Client: The target is the NIF system FeS cluster assembly NifU C-terminal domain-containing protein from Silvanigrellales: MQNLEQYNAIKGFIDEKISPGVMAHGGEVNVISLENNILTLELSGSCGSCSIQAYTSESISNYILEEFPELDDVIVTDQ

The starting antibody Fv, with heavy (HC) and light (LC) chains each numbered sequentially, is: VH: QVQLVQSGAEVKKPGASVKVSCKASGYTFTGDDINWMRQAPGQGLEWMGWIDDDNGETTYADKFQGRVTFTLDTSISTAYMELSRLRSDDTAVYYCARPDPLLFIKASVYWGQGTLVTVSS VL: DVVMTQSPLSLPVTLGQPASISCRSSQSPVSKKRLINLHWYLQKPGQSPQLLIYLVSNRASGVPDRFSGSGSGTDFTLKISRVEAEDVGVYYCMQILRGLRTFGQGTKLEIK

The two are predicted to dock like this:
Amino acid sequence: MQNLEQYNAIKGFIDEKISPGVMAHGGEVNVISLENNILTLELSGSCGSCSIQAYTSESISNYILEEFPELDDVIVTDQ
Amino acid sequence: QVQLVQSGAEVKKPGASVKVSCKASGYTFTGDDINWMRQAPGQGLEWMGWIDDDNGETTYADKFQGRVTFTLDTSISTAYMELSRLRSDDTAVYYCARPDPLLFIKASVYWGQGTLVTVSS
Amino acid sequence: DVVMTQSPLSLPVTLGQPASISCRSSQSPVSKKRLINLHWYLQKPGQSPQLLIYLVSNRASGVPDRFSGSGSGTDFTLKISRVEAEDVGVYYCMQILRGLRTFGQGTKLEIK
Repeated sequence: MQNLEQYNAIKGFIDEKISPGVMAHGGEVNVISLENNILTLELSGSCGSCSIQAYTSESISNYILEEFPELDDVIVTDQ
Repeated sequence: QVQLVQSGAEVKKPGASVKVSCKASGYTFTGDDINWMRQAPGQGLEWMGWIDDDNGETTYADKFQGRVTFTLDTSISTAYMELSRLRSDDTAVYYCARPDPLLFIKASVYWGQGTLVTVSS
Repeated sequence: DVVMTQSPLSLPVTLGQPASISCRSSQSPVSKKRLINLHWYLQKPGQSPQLLIYLVSNRASGVPDRFSGSGSGTDFTLKISRVEAEDVGVYYCMQILRGLRTFGQGTKLEIK
């Protein structure tokens, strides 16, 4: 249940601070899992064809790690 | 266009306080951290701290701890910086700045025009 | 406390010649994703600072490709391949570490 409080805080941050910017790029961000201090996200949407998408994934990962330094990693997958 | 518009120049005496406003203008989503910097005449940039415009949490640089206060009025999209017990070496241009949410970096991208605060006897 | 040291502090350059500005940090701003939270700003005369390079090497929107950034660990470099008159101003490196922002002293670039 400690993981639930952590999950809710991270999900709230993503919904408020990440999701609007992802939607402005034409995408959608979803939380897949939070296990062993590793957060896994999925980025999906219409911008799937360029190096800008790869950079955005790394920036989002870093942005979340700066907000939640207790996480060991943030992994972003494509679908 | 995103703009940060700051209040006008101020002249203060030592020992007084100053409160600088920073209003978001144009199409701007609230939700980004607002940073405050200053620049004394002929000198470099100095970070004073930031305020989280979501929950009001603040971080102050050690140099300003105890003399600076950041506040928000979210109803008018305005942030405030108040610096107390002013002395002559507080004479500077004060800037507010915030990130671009589309870049997903915390480095400031949008800067206000600056507010000159002059502290003299 | 993090200390950022820029070199040189004054940089007179002939138009069309290259320029190089060094920035050294007392503590590395490397994240767990190997992103380096080191940025460069340009403050043109009479203007607010503007973001020039972010995360070591990425040019901000509208920044010409004659600007490039590089570095790792604690040592970072901004290069201008061919200086133009519009490049005049003061260049600052800035890092973010544990939520704290630290600026270098600034490097004043002038045309000689």

Consultant: Every structure and binding outcome here is a computed prediction, not a measurement.

Client: The first variant has HC D32E, HC L102Y and LC Y54L. HC L102 rests on target G21, while HC D32 and LC Y54 graze target K17 and Y55, respectively. Do the edits damage binding?

Consultant: They don't; predicted binding is stable, and the start remains the working design. HC Y102 still meets target G21, HC E32 brushes target Y63, and LC L54 settles against target Y55. Elsewhere, a charge repulsion and a salt bridge disappear, perhaps offsetting each other.

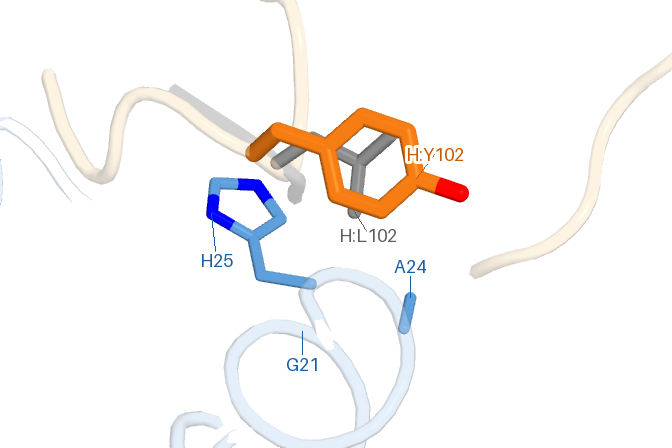
HC L102Y, with the old side chain gray, the new one orange, and target G21, A24 and H25 blue. The close-ups each come from a single predicted structure, whose polar contacts are dashed; the text goes by what most predictions agree on, which may be fewer bonds.

Client: HC F104 nestles among target I18, G21, V22, T56, S59 and I60, and LC S31 hydrogen-bonds to target N62. Is binding worse or better with HC F104Y and LC S31T?

Consultant: Neither; it is predicted to be about the same, so neither edit is kept. The tyrosine hydrogen-bonds to the backbone of target I18 and V22, and the threonine retains the serine's bond. This largely nonpolar pocket seems to accept either aromatic ring.

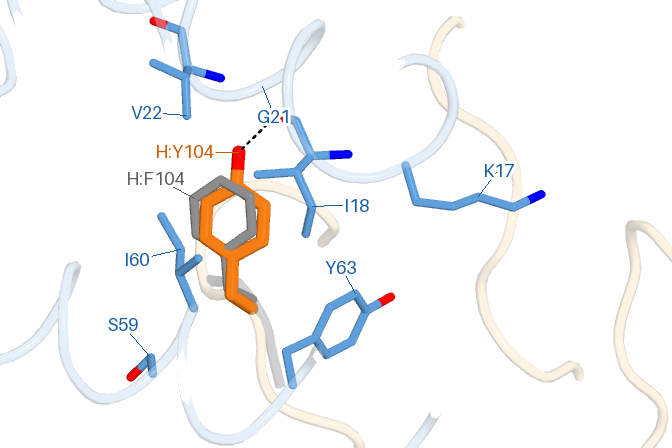
HC F104Y amid target I18, V22, S59, I60 and Y63.

Client: HC D54 lies near the similarly charged target E16. HC K106 leans on target Y63 and forms a salt bridge with E67. Say we introduce HC D54S and HC K106R. Gain, loss, or no real change?

Consultant: A predicted gain, and both enter the working design. HC S54 lightly touches target E16 and K17, while HC R106 stays against target Y63 and bridges to E66 and E67. HC F104 also reaches target H25. Reduced repulsion and broader charge pairing could each contribute.

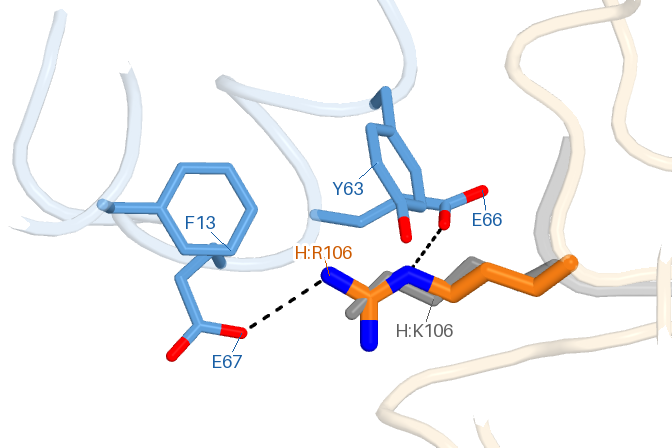
HC K106R beside target F13, Y63, E66 and E67.

Client: Is the interaction likely to be reinforced by HC R106P, replacing that arginine against target Y63, E66 and E67?

Consultant: No, it is predicted to be severely undermined, so arginine stays. No reliable bound arrangement emerges. Proline cannot pair with the glutamates, and its constrained backbone may distort CDR-H3.

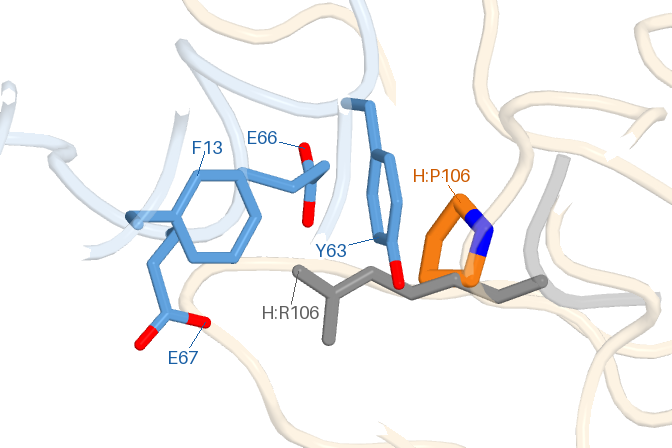
HC R106P beside target F13, Y63, E66 and E67.

Client: HC L102 now touches target H25 and hydrogen-bonds to it through the binder's backbone. How would binding shift with HC L102R?

Consultant: It is expected to strengthen, and the edit is carried forward. Arginine preserves those contacts and adds packing against target A24. No salt bridge appears, so the benefit may come from its long side chain covering more of the helix.

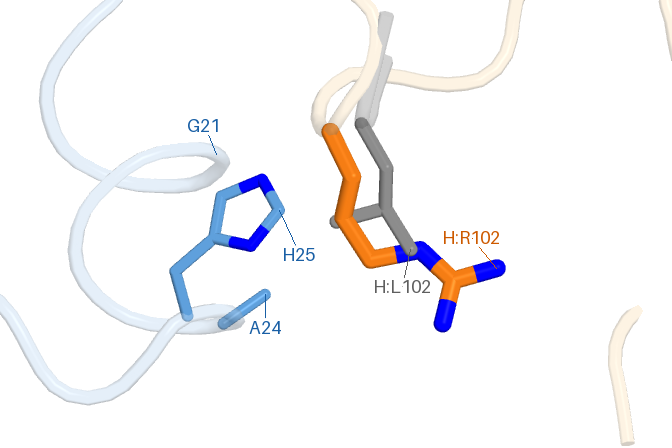
HC L102R near target G21, A24 and H25.

Client: HC R102 covers target A24 and H25. LC K33 lies along target S61, N62 and L65 and pairs with D73. Relative to the working design, would HC R102L with LC K33S raise or lower binding?

Consultant: Lower it, by the prediction, so both are dropped. The leucine gives up target A24, and the serine bonds to target N62 but loses D73. Undoing the previous gain probably explains at least some of this; the serine's share is unclear.

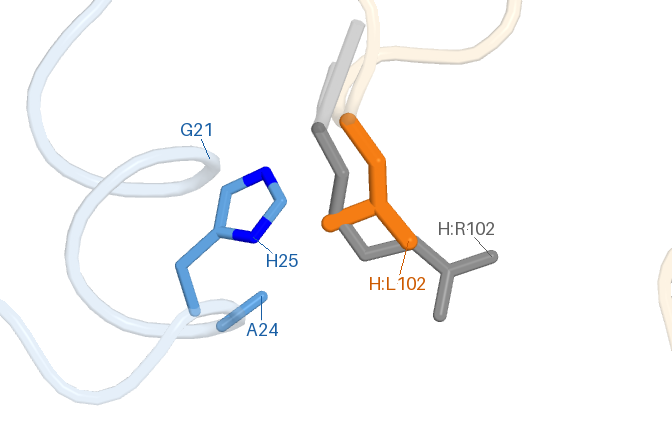
HC R102L near target G21, A24 and H25.

Client: HC R106 engages target Y63, E66 and E67, LC L35 rests on target E58 and N62, and framework residue LC Y54 bonds to target Y55. Assess whether HC R106K, LC L35K and LC Y54K together damage binding.

Consultant: They do; predicted binding suffers greatly, and none is kept. HC K106 loses target E66, LC K35 trades its packing for a salt bridge with target E58, and LC K54 holds on to target Y55. The new charge pair apparently cannot compensate, though these contacts hardly explain so large a drop.

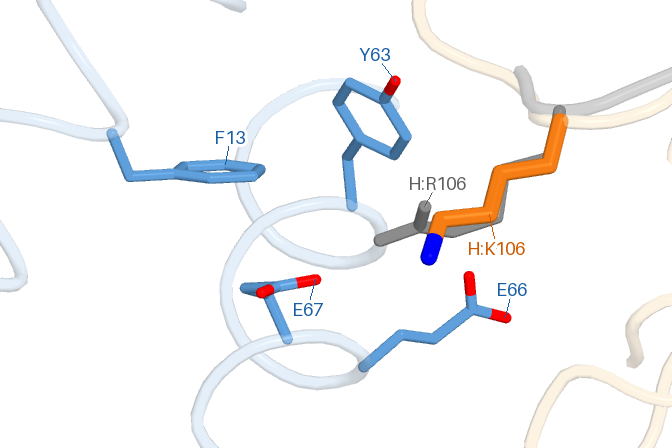
HC R106K beside target F13, Y63, E66 and E67.

Client: HC L103 skims target Y55 and S59, and LC K33 runs along target S61, N62 and L65 to D73. Is binding worse or better with HC L103Q and LC K33R?

Consultant: Worse in the prediction, so the working design stands. The glutamine stays as marginal as the leucine, while the arginine pairs with target D73 but sheds the lysine's packing. That loss may matter, although the glutamine could also affect its own loop.

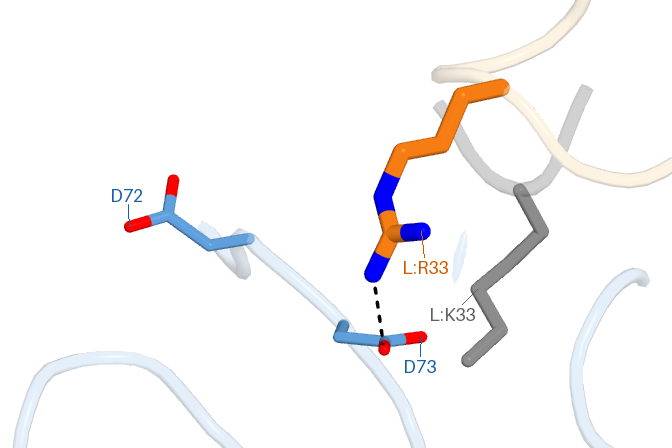
LC K33R near target D72 and D73, with the old binder overlaid on the new pose.

Client: HC F104 fills the pocket around target I18, V22 and I60, LC L35 meets target E58 and N62, and LC L55 touches target Y55. Say we engineer in HC F104L, LC L35T and LC L55F. Gain, loss, or no real change?

Consultant: A large predicted loss, with no dependable pose, and all are discarded. Leucine may underfill the pocket, threonine offers less nonpolar surface, and phenylalanine may crowd its neighbors, but their effects cannot be separated.

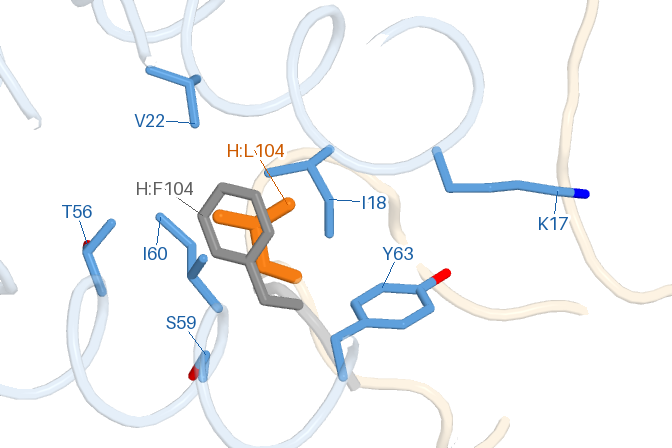
HC F104L amid target I18, V22, T56, S59 and I60.

Client: Is the interaction likely to be reinforced by HC R106K alone, where arginine contacts target Y63, E66 and E67?

Consultant: No, modelled binding weakens, and arginine is retained. Lysine keeps target Y63 and E67 but misses E66. Since the charge is the same, arginine's reach and broad guanidinium group probably suit this acidic patch better.

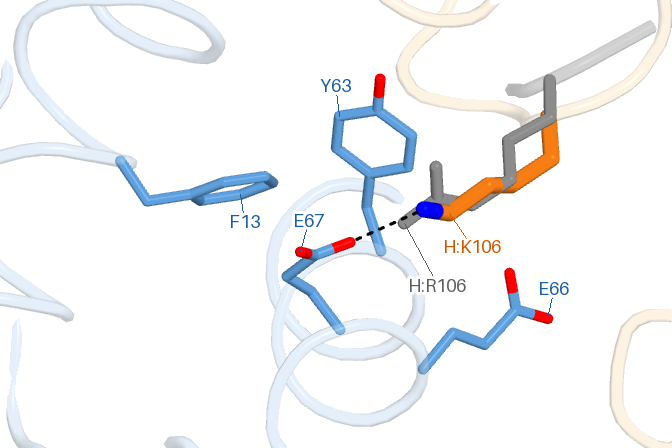
HC R106K with target F13, Y63, E66 and E67.

Client: HC D52 forms a salt bridge with target K17, HC L103 grazes target Y55 and S59, and LC L55 lies against target Y55. How would binding shift with HC D52E, HC L103P and LC L55I?

Consultant: It is expected to weaken sharply, so none is adopted. The complex is too uncertain for contacts to be read. Proline might bend the loop beside HC F104, but the longer acid or the differently branched isoleucine could also be responsible.

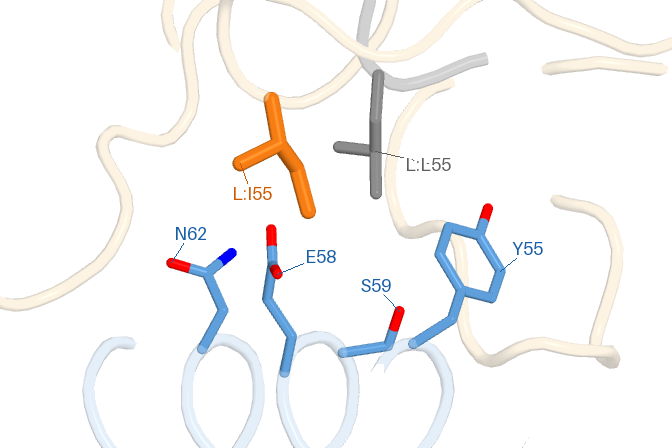
LC L55I near target Y55, E58, S59 and N62.

Client: HC F104 contacts target I18, G21, V22 and H25 in one helical stretch, and T56, S59 and I60 in another. Would HC F104Q alone raise or lower binding relative to the working design?

Consultant: Lower it drastically, the prediction says, so phenylalanine remains. The binder finds no convincing placement. A flexible, polar amide is probably a poor substitute for a ring here, which fits the earlier tolerance of tyrosine.

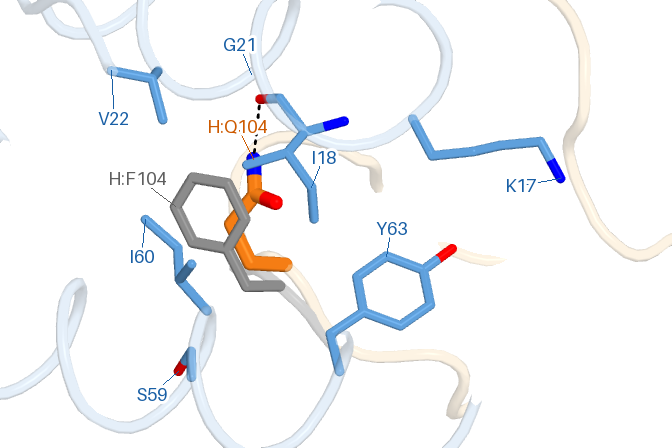
HC F104Q amid target I18, G21, V22, S59 and I60.

Client: HC D32 in CDR-H1, HC I105 in CDR-H3 and LC R101 in CDR-L3 make no consistent target contact. Assess whether HC D32F, HC I105T and LC R101Q damage binding.

Consultant: They don't; predicted binding improves, and all join the working design. HC F32 brushes target K17 and P20, HC T105 brushes target Y63, and LC Q101 still has no steady partner.

Elsewhere, HC P101 now meets target P20, HC F104 adds target Y63, and the LC L35 backbone bonds to target N62. HC R106 loses its bridge to target E66, so that pairing appears dispensable in this setting. The loops may be seating better, but no single edit can take the credit.

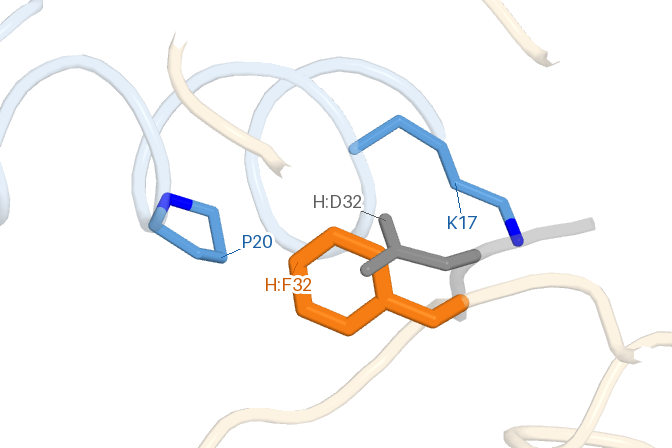
HC D32F near target K17 and P20.

Client: HC F104 occupies its pocket, LC K33 now rests on target E66, and LC L35 spans target Y55, E58, S59 and N62. Is binding worse or better with HC F104G, LC K33R and LC L35S?

Consultant: Far worse, as modelled, and the edits are set aside. There is no trustworthy pose to inspect. Glycine would leave the pocket empty and serine would cover less of the helix, so lost packing is a plausible cause.

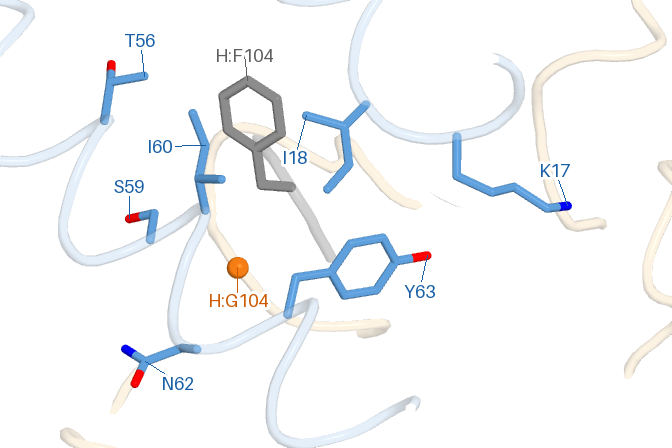
HC F104G amid target I18, T56, S59, I60 and Y63.

Client: HC R102 lies against target A24 and H25, and LC K32 hydrogen-bonds to the backbone of target P69 and L71. Say we make HC R102H and LC K32L. Gain, loss, or no real change?

Consultant: A large computed loss, so neither is kept. Histidine preserves the arginine's contacts, but leucine lets go of the target loop. HC P101 also leaves target P20, and HC E57 comes near the similarly charged target E67. Losing the lysine's amino group, a good donor to backbone carbonyls, is the likelier cause, though it is not isolated.

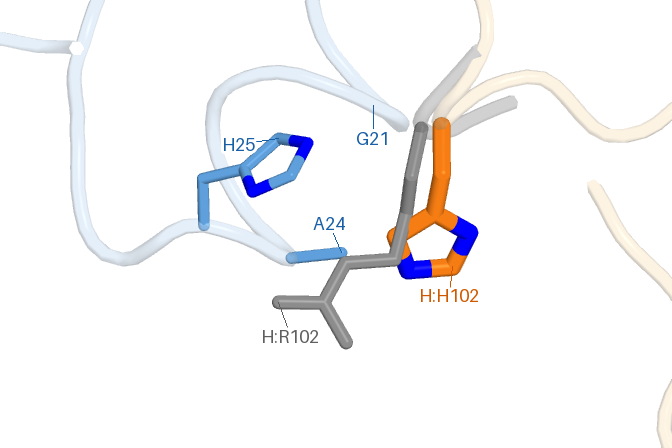
HC R102H near target G21, A24 and H25.

Client: HC R106 now leans on target Y63 and pairs with E67. Is the interaction likely to be reinforced by HC R106W?

Consultant: No, predicted binding falls steeply, and the working design is unchanged. Tryptophan touches target F13, Y63, E66 and E67 but forms no salt bridge. HC P101 loses target P20, and LC N58 loses its hydrogen bond to target Y55. Bulk apparently cannot replace charge here and may displace neighboring contacts.

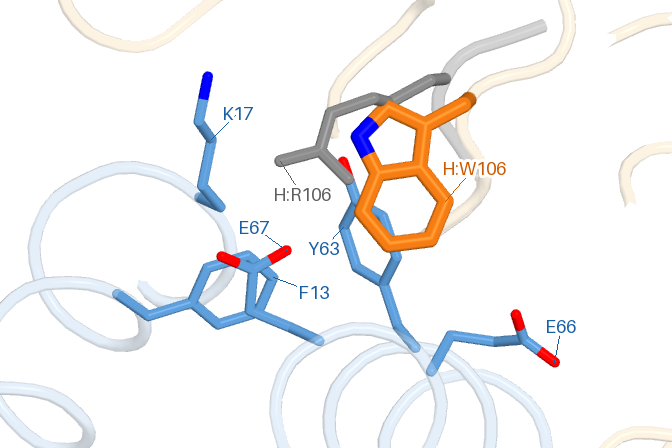
HC R106W beside target F13, K17, Y63, E66 and E67.

Client: Which design comes out best overall?

Consultant: The one carrying HC D32F, HC D54S, HC L102R, HC I105T, HC K106R and LC R101Q. It has a confidently modelled interface and is predicted to bind far better than the start: VH: QVQLVQSGAEVKKPGASVKVSCKASGYTFTGFDINWMRQAPGQGLEWMGWIDDSNGETTYADKFQGRVTFTLDTSISTAYMELSRLRSDDTAVYYCARPDPRLFTRASVYWGQGTLVTVSS VL: DVVMTQSPLSLPVTLGQPASISCRSSQSPVSKKRLINLHWYLQKPGQSPQLLIYLVSNRASGVPDRFSGSGSGTDFTLKISRVEAEDVGVYYCMQILRGLQTFGQGTKLEIK

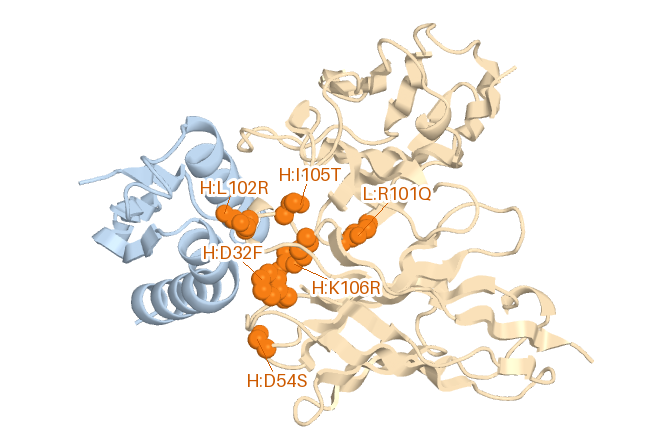
The whole final complex, with the target pale blue, the binder pale orange and side chains that differ from the start as orange spheres.

Client: What does this target want from a binder?

Consultant: The predictions favor an aromatic ring at HC 104, seated among target I18, V22 and I60. They favor arginine at HC 106, against target Y63 and its neighboring glutamates, and arginine over leucine at HC 102, along target A24 and H25. Single edits support each of these choices.

Combined edits suggest, less firmly, keeping LC K32 for the target loop at P69 and L71, LC K33 and LC L35 for packing, and a neutral residue at HC 54 near target E16. In the final model, HC D33 and HC D52 also pair with target K17, LC R34 pairs with target D73, and LC Y54 and LC N58 hold target Y55. Positions with little direct contact can matter too.

The predictions disfavor glutamine at HC 104 and lysine, tryptophan or proline at HC 106. Variants that otherwise remove the HC 104 ring, put proline at HC 103, make LC 35 polar or strip the charge from LC 32 also fare poorly, though always alongside other edits.